Scientist: The target is a Trm112 family protein from bacteria: MRAEVSLHPCPKGSLLKPLIPKPMIDKELLEILVCPETGEPLEEAGREIIVRLNELVELGTLVDRSGERVSEKIEGGLICRGGEYLYPVRENIPILLIENSIPVA

The starting design is a nanobody: QVKLEESGGGLVQAGRSLRLSCAASEHLSSSYVIGWFRQAPGKERESVAVINPIIGAISYADSVKGRFTISRDNAKKTLYLQMNSLKPEDTAVYYCAAFNILRPEDDSWGQGTQVTVSS

Folding the sequences together gives this model.
């Protein structure tokens, strides 16, 4: 029963991993970010929400709090717990301006 | 499911006005964006005017600003599009639509009403 299964070493591989850009907000930064309107903590919006909002961007139906149409897709968003507004993230930078927040509730 | 029914389309001479109506089968909560869309022959559908009821913001396509006005009568569950100074390039099928911001399965479109603007 003793097999020399050492396995199949898959390992290696070439552990030249590709450099992966961080598409998300750094966790340490998130811990200090608060909603600019309420001071409440922020958290990343789920992917499903971002996909849906981008569908509305493509339809030309998404409007931010300044009344301007959101014409570019967003890469992510920050929302406070139970919050009514999403703050867009573009190029890994959170846009924490009340007038650019997107109503979502 | 919300049903939407457009009316008020027709043939009209350039420079004249038309008012479109969209009747909803039930009241729409503030979680919906509502508005008017149009599709001209051989072109993609475009948004014309939308209302975000959470903040009351209204957005118009650049091509209709100053000529078209969206409004609603909540008691009648009706959305309107007042179209002034019509141009031949406004010729299209006009659709009323309601989009639930977070629940796409609740989106609804009307059947469309034809607007034809003759020169």
């Amino acid at each position: 029963m003793r097999a020399e299964v050492s396995l199949h070493p898959c390992p290696k591989g070439s552990l030249l991993k590709p450099l992966i850009p961080k598409p998300m907000i750094d966790k340490e930064l998130l811990e200090i970010l608060v909603c600019p309107e309420t001071g409440e903590p922020l958290e990343e919006a789920g992917r499903e929400i971002i996909v849906r909002l981008n569908e509305l961007v493509e339809l030309g139906t998404l409007v931010d709090r300044s009344g301007e149409r959101v014409s570019e897709k967003i890469e992510g968003g920050l929302i406070c717990r139970g919050g009514e507004y999403l703050y867009p993230v573009r190029e890994n930078i959170p846009i924490l301006l009340i007038e650019n927040s997107i109503p979502v509730a | 499911q919300v049903k939407l029914e457009e009316s008020g389309g027709g043939l009209v001479q350039a420079g004249r006005s038309l008012r479109l109506s969209c009747a909803a089968s039930e009241h729409l909560s503030s979680s919906y964006v509502i508005g008017w869309f149009r599709q001209a022959p051989g072109k993609e559908r475009e948004s014309v005017a939308v209302i975000n009821p959470i903040i009351g913001a209204i957005s118009y396509a650049d091509s209709v600003k100053g000529r078209f006005t969206i409004s609603r009568d909540n008691a009648k569950k009706t959305l309107y599009l007042q179209m002034n100074s019509l141009k031949p390039e406004d010729t299209a099928v006009y659709y009323c639509a309601a989009f639930n911001i977070l629940r796409p399965e609740d989106d609804s479109w009307g059947q469309g009403t034809q607007v034809t603007v003759s020169s």

How does it sit on the target?

Colleague: Structures and outcomes alike are computed here, with nothing measured in a lab. Numbering runs sequentially along each chain, without an antibody scheme.

The binder's V33, F37, V50 and F99 surround target T61, and its S47 hydrogen-bonds to target G60 and R69. In CDR2, I54 lies against target P103 and A105, and I55 against target R65, Y85 and P103. CDR3 meets a target helix, holding its R52 through backbone hydrogen bonds, packing from P104 and a salt bridge from D107.

Scientist: What does A57T do in CDR2?

Colleague: Predicted binding is reduced, so alanine stays. A57 only grazes target V63 and G67, and with threonine the binder cannot be placed confidently. There may be too little room for a branched side chain.

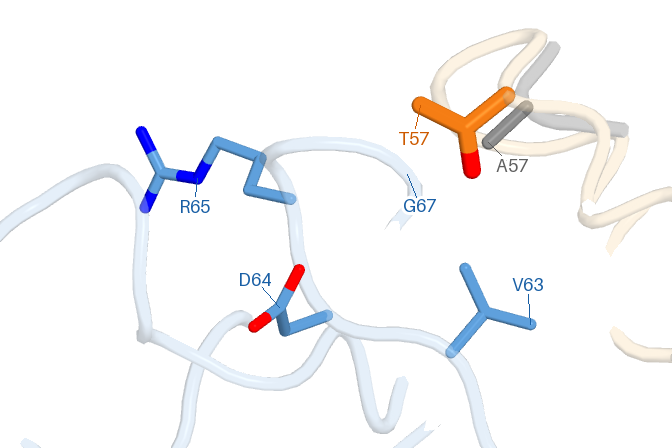
A57T, with the old side chain gray, the new one orange, and target V63, D64, R65 and G67 blue. The close-ups each come from a single predicted structure, whose polar contacts are dashed; the text follows the consensus of the predictions, so the two can differ.

Scientist: And D107Y in CDR3?

Colleague: It greatly reduces predicted binding. Aspartate pairs with the positive charge of target R52, which a bulky, neutral tyrosine cannot match. No reliable complex emerges, and D107 stays.

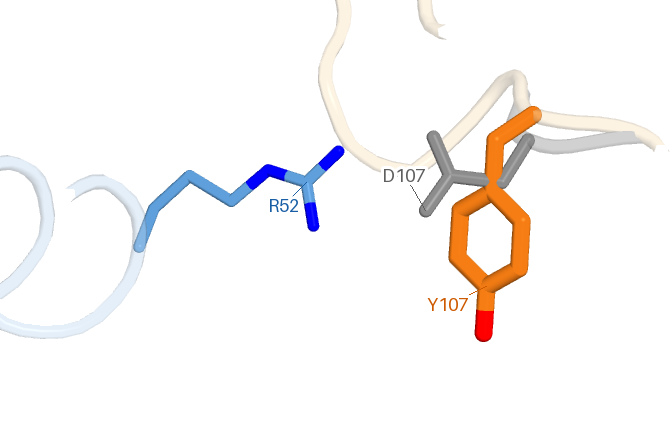
D107Y laid onto the earlier design's pose, beside target R52.

Scientist: How does S59N in CDR2 fare?

Colleague: Predicted binding is essentially unchanged. Serine brushes target V63, G67 and R69, whereas asparagine rests against V63 and R69 and hydrogen-bonds to the G67 backbone. The contacts don't explain why this brings no gain. The starting design remains the best design so far.

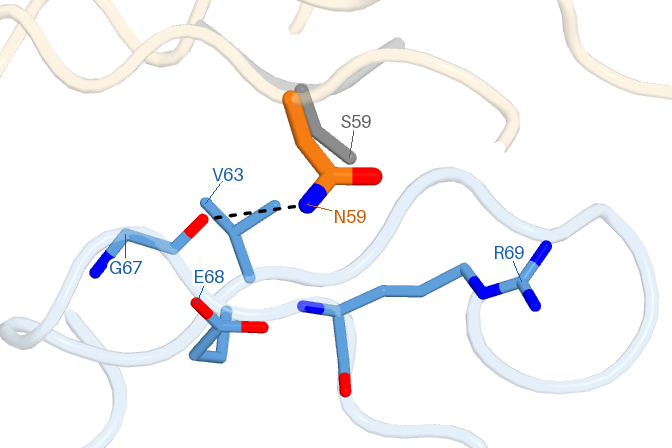
S59N with target V63, G67, E68 and R69.

Scientist: What about N52Q, in the same loop?

Colleague: Predicted binding is improved, making this variant the best design so far. Asparagine hardly reaches target V63 and P103, while glutamine packs against both. Its extra methylene probably closes the gap while keeping the same amide chemistry.

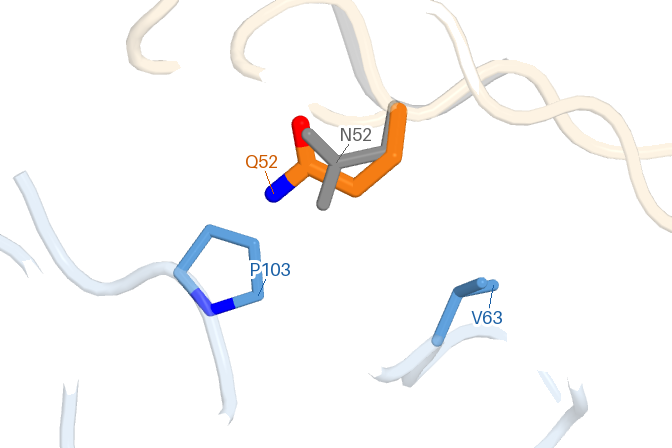
N52Q with target V63 and P103.

Scientist: With Q52 in place, what does I101L do in CDR3?

Colleague: It leaves predicted binding about the same, and isoleucine is kept. Both side chains contact target V104. The variant loses a backbone hydrogen bond to target R52, which suggests that this particular bond is dispensable.

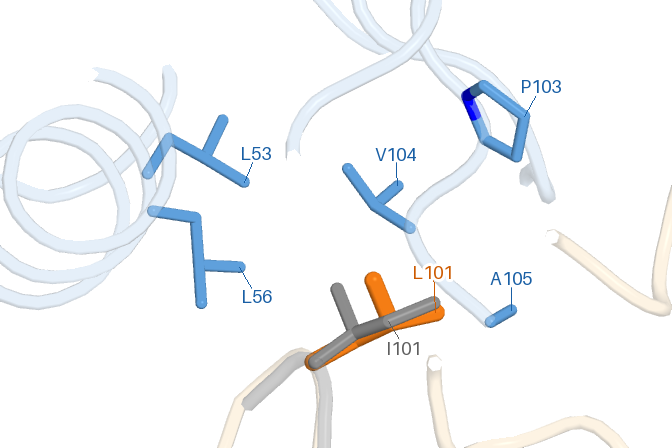
I101L among target L53, L56, P103, V104 and A105.

Scientist: And I55G in CDR2?

Colleague: Predicted binding is sharply reduced, so I55 stays. Isoleucine nestles against target R65, Y85 and P103. Glycine has no side chain to fill that space, which may be why the binder's placement becomes uncertain.

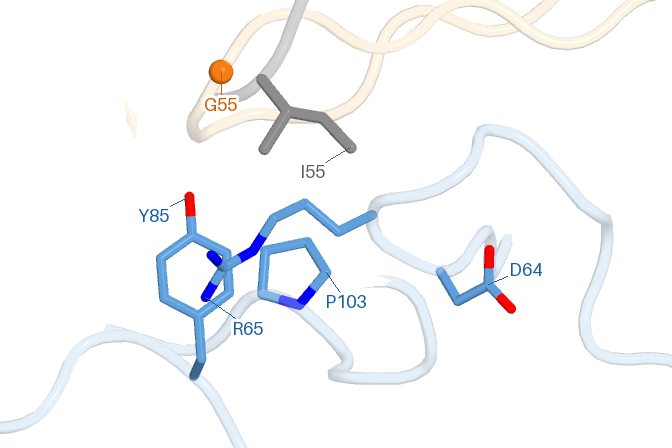
I55G with target D64, R65, Y85 and P103.

Scientist: What happens with P104E in CDR3?

Colleague: The edit reduces predicted binding and is dropped. Glutamate lies against target R52 as proline does, but brings a negative charge close to target E55. Repulsion could contribute, as could losing the proline ring that restrains the loop.

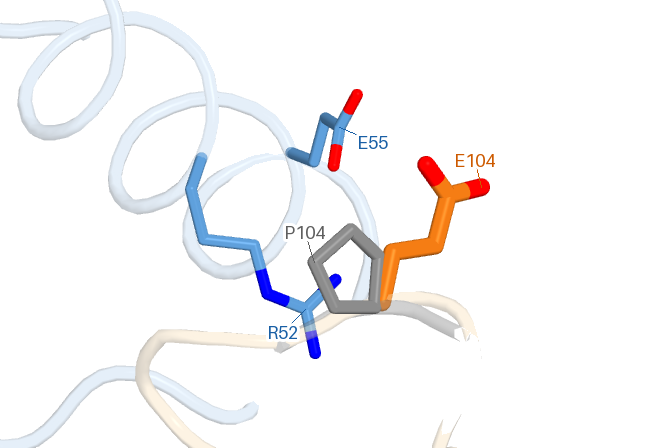
P104E beside target R52 and E55.

Scientist: How about I55L in CDR2?

Colleague: There is a large reduction in predicted binding. Leucine keeps the contact with target R65 but loses Y85 and P103. The binder's Q52 also comes off target P103, and its I54 off target A105. The two side chains are equal in size, so isoleucine's branching seems to seat the loop, and it stays.

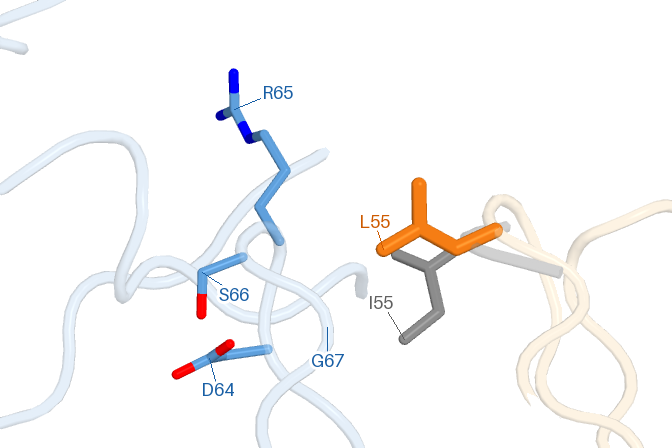
I55L, with the old binder laid onto the new pose, near target D64, R65, S66 and G67.

Scientist: What does R103H do in CDR3?

Colleague: Predicted binding holds about level, and the edit is not adopted. Arginine only skims target R52, and histidine makes no consistent contact, so there appears to be little to lose.

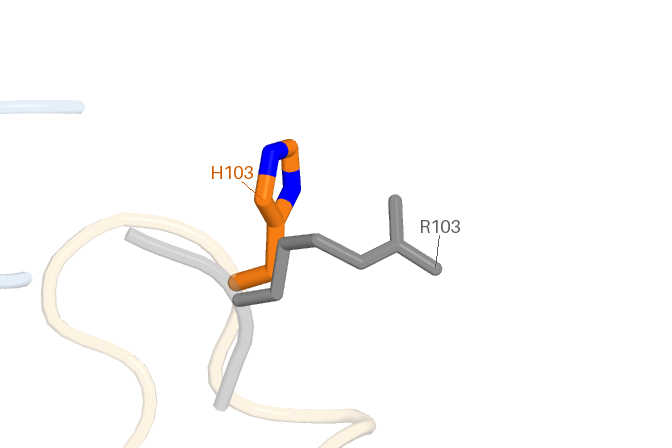
R103H, with no target residue close enough to draw.

Scientist: And F99D, also in CDR3?

Colleague: Predicted binding is greatly reduced. Phenylalanine covers target L56, L59 and T61, a largely nonpolar patch, and the aspartate variant has no dependable placement. Burying a small charged group there is probably costly. F99 stays.

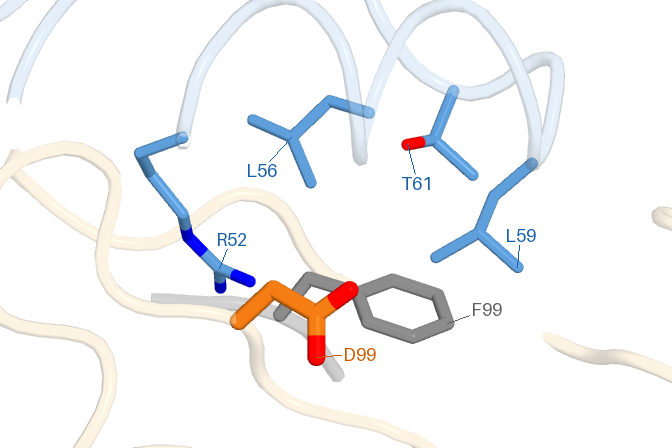
F99D with target R52, L56, L59 and T61.

Scientist: What about D107E?

Colleague: It strongly reduces predicted binding and is set aside. Glutamate keeps the charge that aspartate offers target R52, yet no confident complex results. The salt bridge may depend on exact reach, leaving no allowance for another methylene.

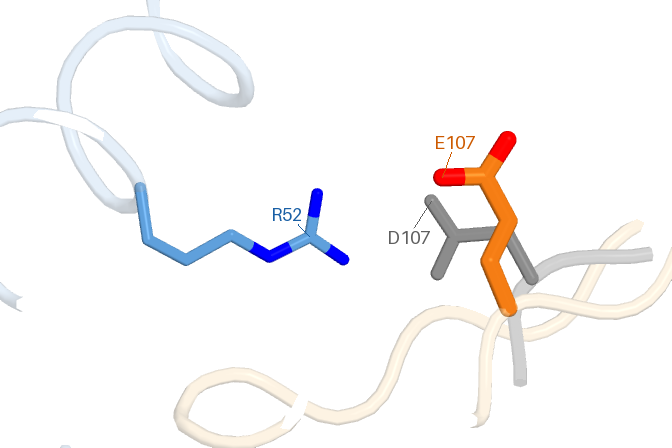
D107E beside target R52.

Scientist: How does R103Q fare?

Colleague: There is no appreciable change in predicted binding, so arginine remains. Its faint contact with target R52 gives way to no lasting contact for glutamine. As with histidine, this suggests that the side chain contributes little to the interface.

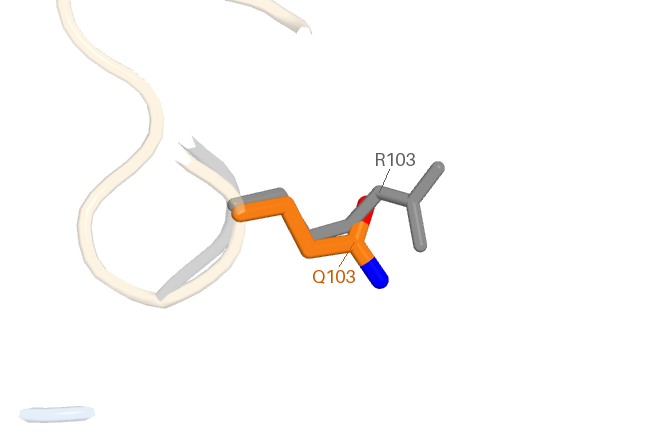
R103Q, with no target residue near enough to show.

Scientist: And P104R?

Colleague: Predicted binding is reduced. Arginine keeps the packing against target R52 and forms a salt bridge with target E55, but puts its positive charge beside that of R52. The binder's I54 also loses target A105. Either charge at this position meets a like-charged neighbour, so the neutral, rigid proline, which is retained, may suit it better.

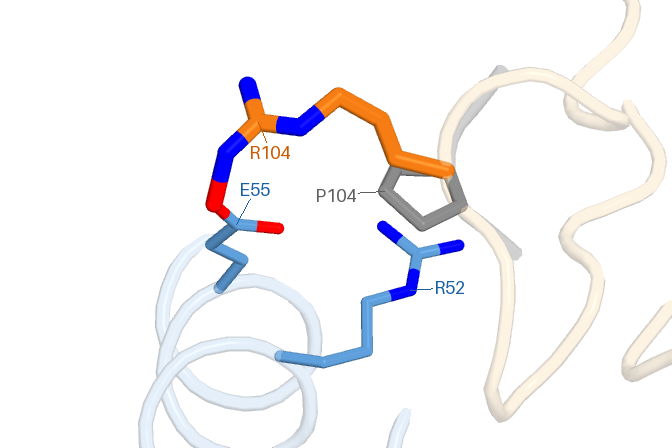
P104R beside target R52 and E55.

Scientist: What happens with D107W?

Colleague: Predicted binding is much reduced, and aspartate is kept. Tryptophan cannot form the salt bridge with target R52, and the binder's position is again uncertain. Together with tyrosine and glutamate, this points to a need for both negative charge and a short side chain.

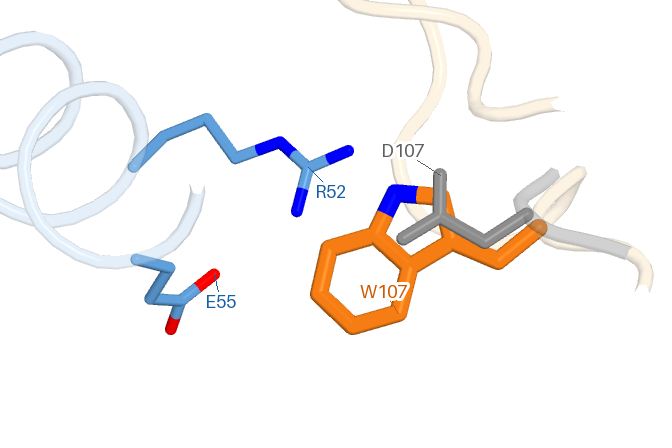
D107W laid onto the earlier design's pose, near target R52 and E55.

Scientist: What does L102R do in CDR3?

Colleague: It improves predicted binding, and R102 joins Q52 in the best design so far. Just before this edit, leucine only lightly touches target I49, R52 and V104. Arginine hydrogen-bonds to the backbone of target V104, probably helped by its length and by donor groups that leucine's side chain lacks.

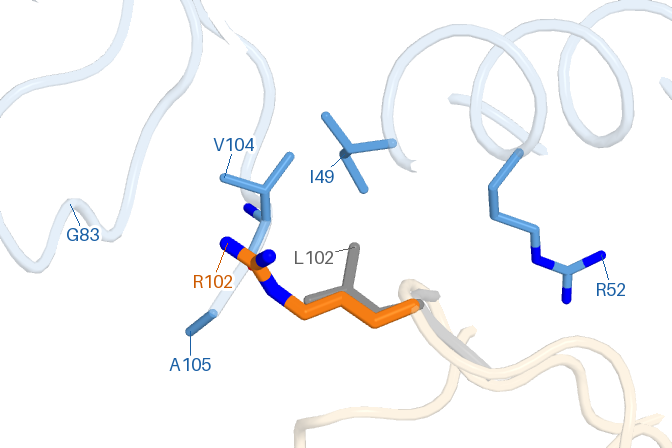
L102R among target I49, R52, G83, V104 and A105.

Scientist: And R102S from there?

Colleague: With serine, predicted binding is reduced, so arginine stays. The hydrogen bond to target V104 disappears, leaving only glancing contact with target I49 and R52. Serine can donate a hydrogen bond but is presumably too short to make this one.

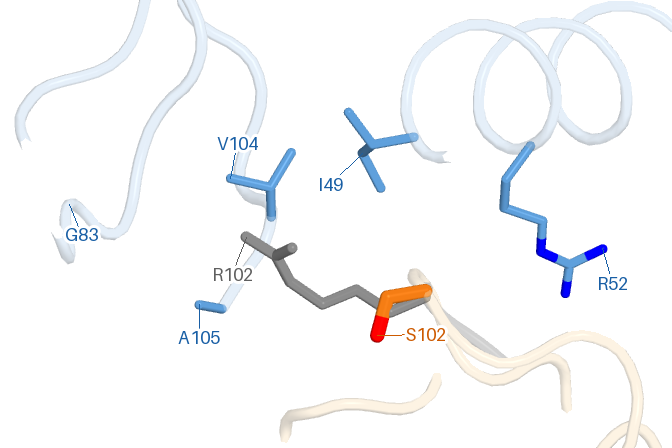
R102S among target I49, R52, G83, V104 and A105.

Scientist: Back in CDR2, how about Q52L?

Colleague: That reduces predicted binding, and glutamine is retained. Leucine keeps target P103 but loses target V63, which the binder's S59 now contacts instead. Leucine and asparagine are both shorter than glutamine, so reach may matter more here than hydrophobicity.

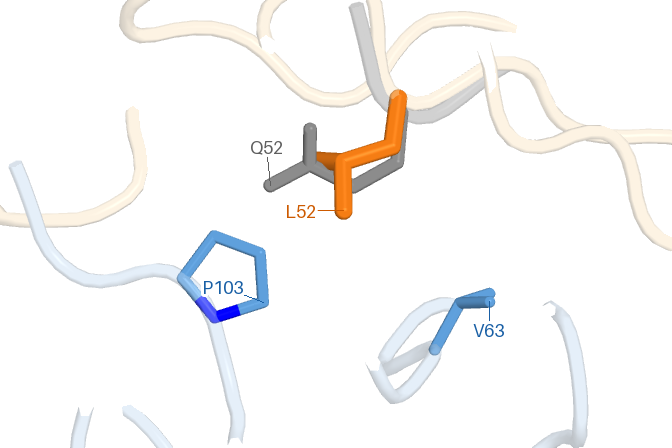
Q52L with target V63 and P103.

Scientist: What does I54F do in that loop?

Colleague: Predicted binding is improved, and this becomes the best design so far. Isoleucine contacts target P103 and A105, while phenylalanine trades P103 for E84 and Y85, plausibly because its ring spans more surface. Meanwhile the binder's I101 gains packing against target L53 and L56 and loses its backbone hydrogen bond to target R52, so some benefit may arise in CDR3.

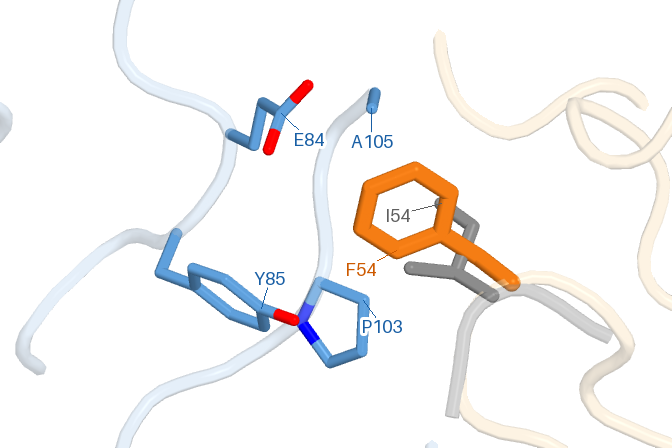
I54F with target E84, Y85, P103 and A105.

Scientist: And F54V?

Colleague: Valine reduces predicted binding, so phenylalanine stays. The contacts with target E84, Y85 and A105 go, and valine meets only target P103. Across valine, isoleucine and phenylalanine, the largest side chain appears to cover this patch best.

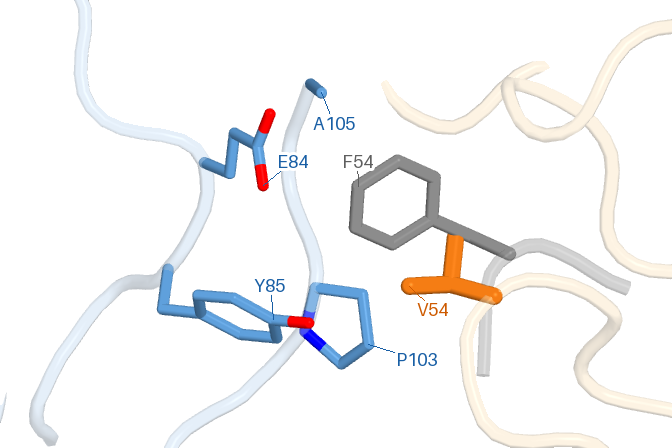
F54V with target E84, Y85, P103 and A105.

Scientist: Which design is best overall?

Colleague: The one carrying N52Q, I54F and L102R. Its predicted binding is greatly improved over the start, and its interface is modelled with confidence. Its sequence is: QVKLEESGGGLVQAGRSLRLSCAASEHLSSSYVIGWFRQAPGKERESVAVIQPFIGAISYADSVKGRFTISRDNAKKTLYLQMNSLKPEDTAVYYCAAFNIRRPEDDSWGQGTQVTVSS

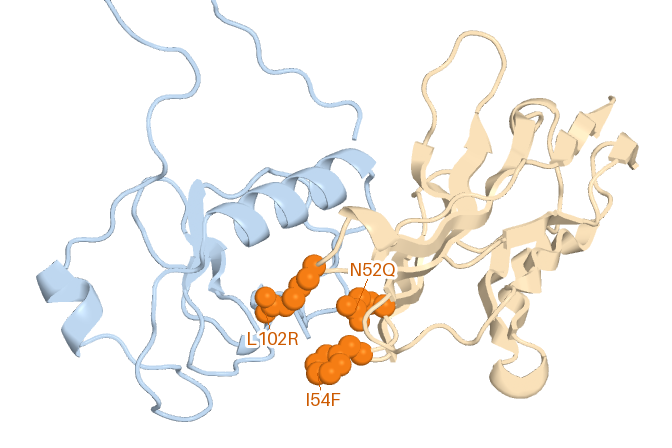
The whole final complex, with the target pale blue, the binder pale orange, and side chains that differ from the start as orange spheres.

Scientist: So what does this target want from a binder?

Colleague: The predictions favor nonpolar cover around target T61 and the nearby leucines, with the binder's aromatic F99 central. Binder V33, F37 and V50 share that packing and S47 bonds to the target G60 backbone, though no variant tests them. Against target R52, they favor a short, acidic D107 and a neutral P104.

Along the target's loops, they favor shape and reach in the binder: glutamine at 52, a large aromatic at 54, isoleucine at 55, and a long hydrogen-bond donor such as arginine at 102. Binder positions 59, 101 and 103 tolerate the edits tried, without gain.

They argue against charge at 99 or 104, shorter side chains at 52, 54 or 102, and threonine at 57. Even conservative edits need care at 55 and 107, where leucine and glutamate, respectively, each greatly reduce predicted binding.